# Minibinder mutations against a Flavobacterium PKD domain-containing protein

The target is a PKD domain-containing protein from an unclassified Flavobacterium.

Target sequence: MKKIATFIILGVVFFMTNSCGKDVEESIIDCLGETALASVKYAADPANPKKINFTYQYDGKGTLHSVKWTFGDGKTETVNGNTVSHIYETAGGYSAEGDAVVSINKSQCTLIHKKGVTVE

Starting binder sequence: QSQILDFEKLEKKYPDAMEKIAEMIENGGTFYFDNEEMAQQYANNEEAIKQYVKLKKEEKEQQQ

All structures and binding changes described here are computed predictions, not measurements.

## L10F

L10F is computed to be favorable and becomes the incumbent, the best design so far and the parent of the next mutant. In the binder's first helix, Leu10 touches only target Ile29, whereas Phe10 also covers Leu32 and Gly33. Glycine leaves a helix surface open, and the larger ring probably fills that space. The binder shifts, gaining contact between its Phe33 and target Ile28 and giving up a backbone hydrogen bond from its Tyr32 to target Thr110.

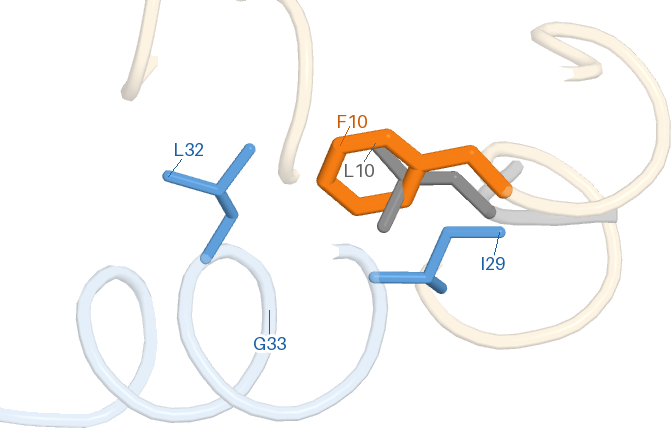
L10F beside target Ile29, Leu32 and Gly33, with the old side chain gray, the new one orange and target residues blue. In every panel, a dashed line is a polar contact in that particular model; the text goes by what most predictions agree on, which may be fewer bonds.

## D6L + M24I + F31L

The calculation disfavors D6L + M24I + F31L, and the incumbent stands. Binder Leu6 rests against target Glu25 and Ile29 but lacks the backbone hydrogen bond that Asp6 makes to Glu25. In the second helix, Ile24 keeps target His113 and loses Thr35, while loop residue Leu31 adds target Cys31 and Leu111. Binder Leu5 also leaves target Glu25 and Ile28, so the new hydrophobic contacts may not repay what is lost.

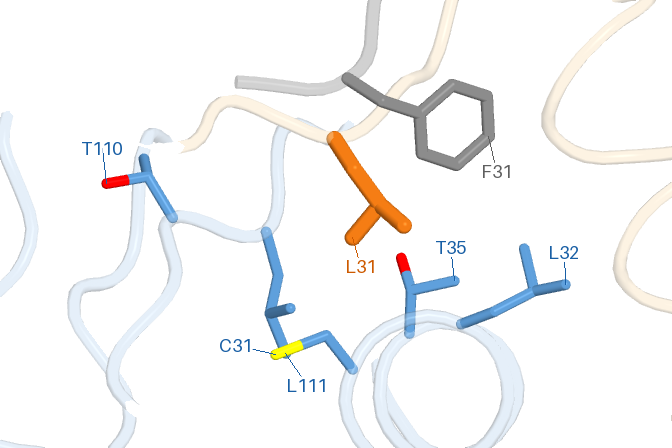
F31L with target Cys31, Leu32, Thr35, Thr110 and Leu111.

## L5M + I21M + Q41M

L5M + I21M + Q41M is computed to be unfavorable and is dropped. Binder position 5 moves from target Glu25 and Ile28 to Ile29 and Leu32, and Met41, in the third helix, adds target Glu25. The clearest loss is in the second helix: Ile21 sits against target Leu32, Thr35 and Ala36, but Met21 only grazes Ala36. Flexible methionine may fill this site less well than a branched side chain.

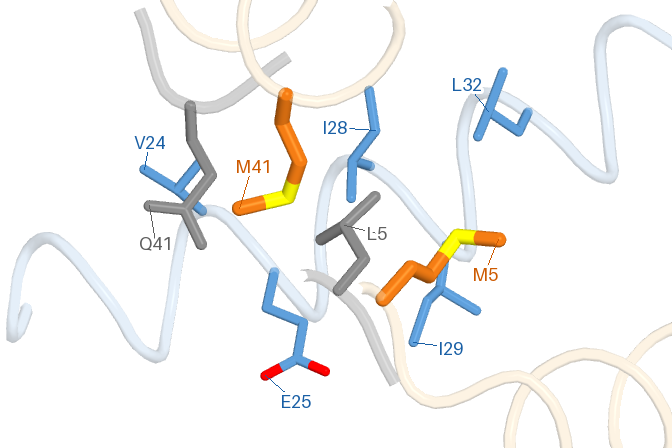
L5M and Q41M with target Val24, Glu25, Ile28, Ile29 and Leu32.

## K13R

K13R is favored by the calculation and joins L10F in the incumbent. In the parent, binder Lys13 forms a salt bridge with target Asp30. Arg13 pairs with both Glu26 and Asp30, lies against Ile29 and makes a backbone hydrogen bond with target Lys61. Its broad guanidinium group seems well suited to spanning acids one helical turn apart. In the adjusted pose, binder Lys9 also pairs with target Glu25.

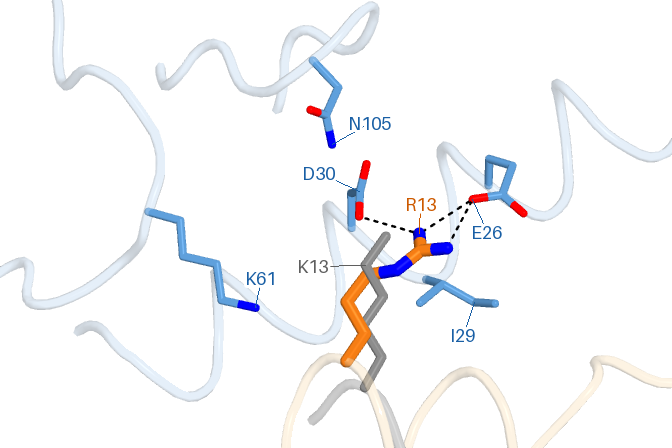
K13R with target Glu26, Ile29, Asp30, Lys61 and Asn105.

## I21L + D34S + E37M

I21L + D34S + E37M is computed to be strongly unfavorable and is not kept. Binder Leu21 holds target Leu32 but loses Thr35 and Ala36. Loop position 34 has no stable partner before or after, and Met37, in the third helix, touches target Val24 just as Glu37 does. The binder moves, breaking the salt bridge between its Lys9 and target Glu25. This mutant alone cannot say which mutation is responsible.

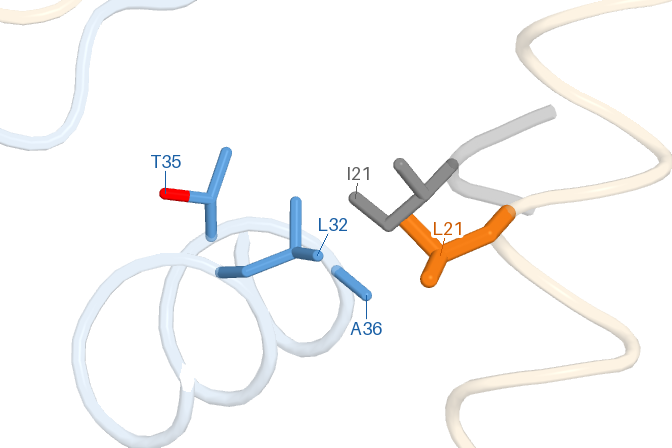
I21L with target Leu32, Thr35 and Ala36.

## I21Q + F33L + Q41R

The calculation strongly disfavors I21Q + F33L + Q41R, leaving the incumbent in place. Polar binder Gln21 retains only target Leu32. Loop residue Leu33 meets target Cys31 instead of the Ile28 and Leu32 that Phe33 covers, and Arg41 loses target Ile28 and merely brushes Gly21 and Val24. Together these changes thin the packing on the target's hydrophobic helix face, a plausible cause. The shift also brings binder Asp6 near the like charge of target Glu25.

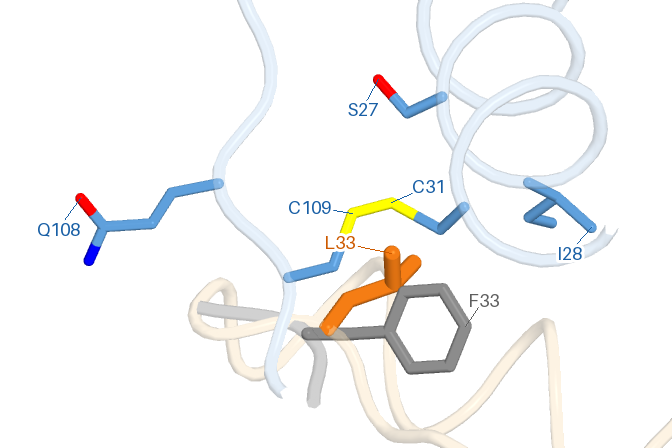
F33L with target Ser27, Ile28, Cys31, Gln108 and Cys109, the old binder laid onto the new pose.

## D34S

On its own, D34S is computed to be strongly unfavorable, and it is set aside. Neither Asp34 nor Ser34 contacts the target consistently, so local contacts do not explain the result. The effect may be indirect: as the pose changes, binder Arg13 loses its hydrogen bond to target Lys61, binder Ile21 leaves target Thr35 and binder Met38 leaves target Val24. D34S could therefore account for the earlier result with I21L + D34S + E37M.

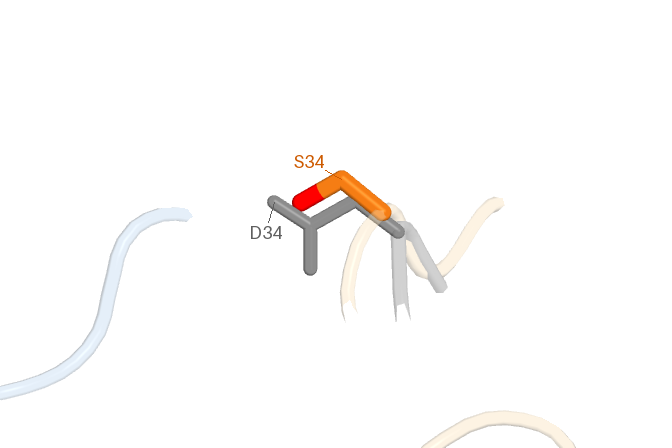
D34S, with no target residue close enough to be drawn.

## L5R + R13Y + Y14W

L5R + R13Y + Y14W is heavily disfavored by the calculation and is discarded. The model cannot place this mutant reliably, so only the old contacts are informative. Binder Leu5 lies on target Glu25 and Ile28, Arg13 pairs with target Glu26 and Asp30, and Tyr14 hydrogen-bonds to target Asp30 and Glu34. Removing the charge at 13 and the hydroxyl at 14 plausibly dismantles this polar network.

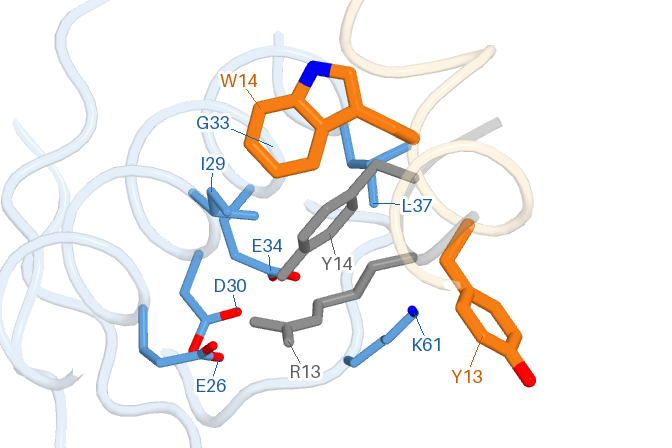
Y14W and R13Y laid onto the earlier design's pose, with target Glu26, Ile29, Asp30, Gly33, Glu34, Leu37 and Lys61.

## I4H + L5Y + D6W + M38W

For I4H + L5Y + D6W + M38W, the computed change is strongly unfavorable, and the incumbent remains. Binder His4 and Tyr5 make no lasting contact, forfeiting the packing of Leu5. Trp6 spreads over target Glu25, Ile29 and Leu32 but lacks the backbone hydrogen bond of Asp6. In the third helix, Trp38 keeps target Val24 and Ser27 and loses Ile28. The added bulk appears to displace existing packing, especially around target Ile28.

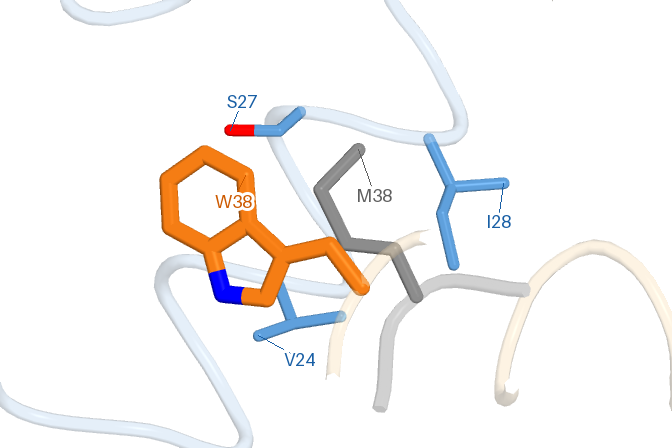
M38W with target Val24, Ser27 and Ile28.

## K20W + T30V + E37F

K20W + T30V + E37F is strongly disfavored by the calculation and goes no further. Binder Trp20 extends the Lys20 contact with target Ala36 to Thr35 and His113. However, loop residue Val30 loses the contact Thr30 has with target Ile112, and Phe37 reaches nothing beyond target Val24. The binder repositions, and its Lys9 and Arg13 lose their links to target Glu25 and Lys61, respectively. Those polar losses may outweigh the wider reach of tryptophan.

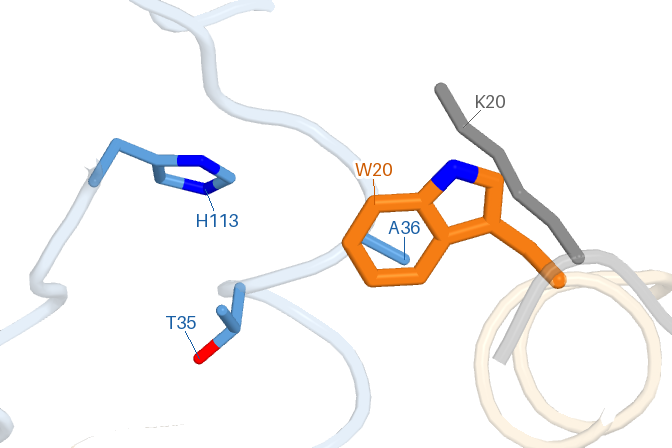
K20W with target Thr35, Ala36 and His113, the old binder laid onto the new pose.

## Y14Q + D34S + Q41A

Y14Q + D34S + Q41A is computed to be favorable, and all three mutations enter the incumbent. Binder Gln14 gives up the tyrosine's packing on target Glu34 and Leu37, but its amide hydrogen-bonds to Glu34 and the Asp30 backbone. Binder Ala41 keeps target Ile28 and releases Val24. The smaller side chains may let the binder settle differently: its Ala17 now meets target Gly33, and its Ser34 rests on target Thr110. Since D34S alone is strongly disfavored, its effect seems to depend on the accompanying mutations.

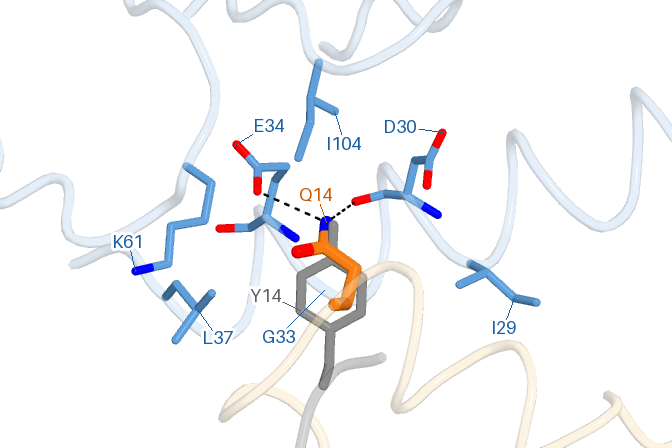
Y14Q with target Ile29, Asp30, Gly33, Glu34, Leu37, Lys61 and Ile104.

## Q3L + A17G + I21L

The calculation favors Q3L + A17G + I21L, which becomes the incumbent. Binder position 3 has no regular contact either way. Gly17 only skims target Gly33, Ala36 and Leu37, where Ala17 packs against Gly33 and Leu37, and Leu21 preserves the isoleucine's contacts with target Leu32 and Ala36. Binder Met24 gains target Ala36, while binder Phe31 loses target Thr35 and Ala36. These exchanges do not clearly explain the gain, but leucine is evidently tolerated at 21 in this background.

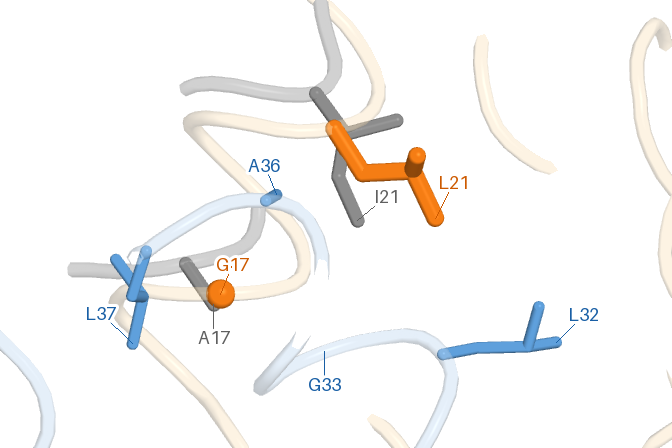
A17G and I21L with target Leu32, Gly33, Ala36 and Leu37.

## M18S + K20I + M38L

M18S + K20I + M38L is computed to be strongly unfavorable and is rejected. No dependable pose emerges. In the incumbent, binder Met18 hardly reaches target Gly33, Lys20 lies on target Ala36, and Met38 fits against target Ile28, Cys31 and Leu32. Branched leucine may not reproduce that last fit, and serine at 18 could weaken the binder's own core, but neither idea is tested separately.

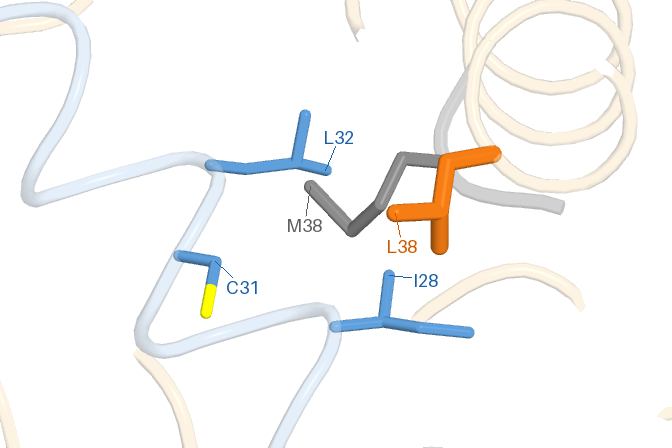
M38L laid onto the earlier design's pose, with target Ile28, Cys31 and Leu32.

## S2N

S2N is computed to be roughly neutral, so the incumbent keeps serine. Neither residue holds a persistent target contact from the binder's N-terminal loop, consistent with little effect from swapping one small polar side chain for another.

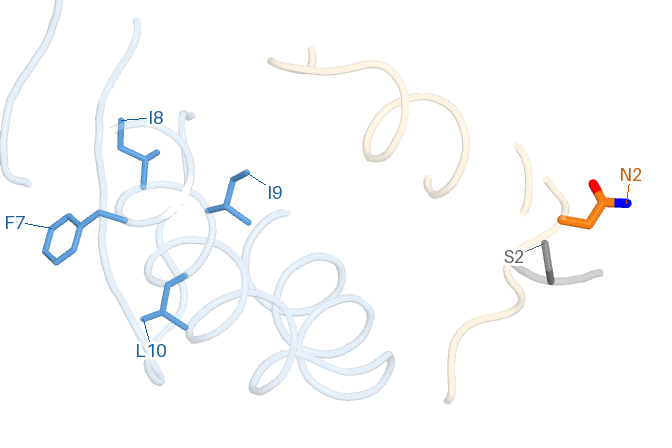
S2N with target Phe7, Ile8, Ile9 and Leu10.

## E19F + E37M + N44Q + E58A

E19F + E37M + N44Q + E58A is favored by the calculation and is carried forward whole. Only binder position 37 contacts the target consistently: Glu37 touches Ile28, and Met37 covers both Val24 and Ile28. A nonpolar chain should suit that patch better than a carboxylate. The mutant also sheds three negative charges, which may help against an acidic target helix, so E37M cannot take sole credit.

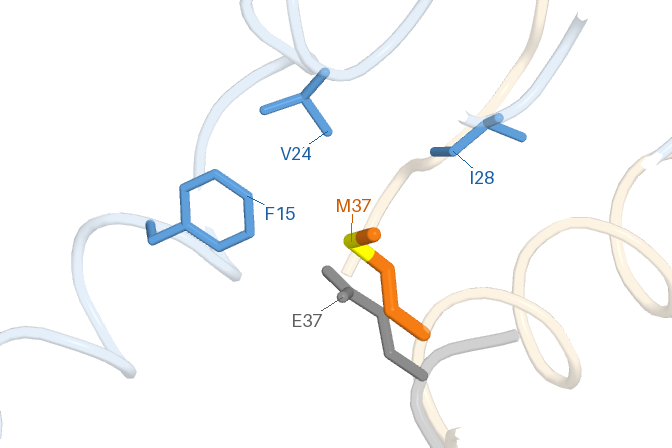
E37M with target Phe15, Val24 and Ile28.

## S2N + D16E + F31L

The calculation is essentially indifferent to S2N + D16E + F31L, and the incumbent is unchanged. Binder Asn2 loses a faint contact with target Cys20, Glu16 touches target Leu37 as Asp16 does, and position 31 is now off the interface with either side chain. Conservative changes at peripheral sites would be expected to matter little, although binder Leu21 does lose target Leu32.

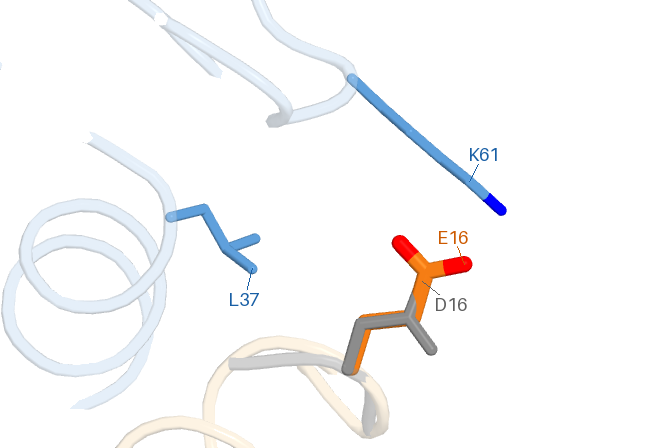
D16E with target Leu37 and Lys61.

## S2L + F10G + G17T

S2L + F10G + G17T is computed to be strongly unfavorable and is not adopted. The model finds no trustworthy placement for it. Binder Ser2 is marginal, but F10G removes the ring covering target Ile29, Leu32 and Gly33 and may destabilize the first helix. Threonine at 17 may also crowd target Gly33, Ala36 and Leu37. Either could explain the result.

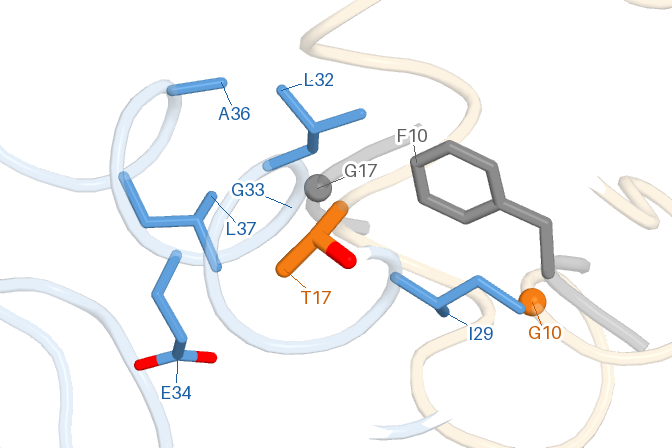
F10G and G17T laid onto the earlier design's pose, with target Ile29, Leu32, Gly33, Glu34, Ala36 and Leu37.

## The resulting design

The best design carries Q3L + L10F + K13R + Y14Q + A17G + E19F + I21L + D34S + E37M + Q41A + N44Q + E58A. The calculation favors it by a wide margin over the start, and its predicted interface is confident.

Final binder sequence: QSLILDFEKFEKRQPDGMFKLAEMIENGGTFYFSNEMMAQAYAQNEEAIKQYVKLKKAEKEQQQ

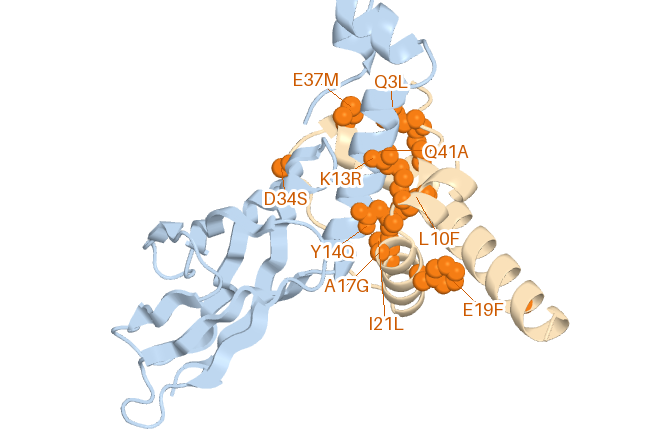
The whole final complex, target pale blue and binder pale orange, with side chains that differ from the start as orange spheres.

## What this target wants from a binder

The predictions favor nonpolar coverage of the target helix face formed by Val24, Ile28, Ile29, Leu32, Gly33 and Ala36. The clearest support is for phenylalanine at binder position 10, which is favorable as a single mutation. Binder Leu5, a branched aliphatic residue at 21, Phe33, Met37, Met38 and Tyr42 complete the packing, while binder Tyr32 and Ser34 reach the target strand around Thr110, Ile112 and Lys114.

Along the helix's acidic flank, the predictions favor positive charges and hydrogen-bond donors. Binder Arg13, also favorable alone, pairs with target Glu26 and Asp30. Binder Lys9 pairs with target Glu25, and binder Gln14 hydrogen-bonds to target Glu34. Small residues at binder positions 17 and 41 appear in favored mutants, though only alongside other mutations.

The predictions argue against stripping the ring at binder position 10 or the charge at 13, placing glutamine or methionine at 21, and replacing Leu5, Asp6 or Met38, although each warning rests on combined mutants. Large aromatics at 5, 6, 20, 37 and 38 occur only in strongly disfavored mutants. Finally, D34S shows that a mutation disfavored alone can belong to a favored combination, so its predicted effect should be judged in the background where it will be used.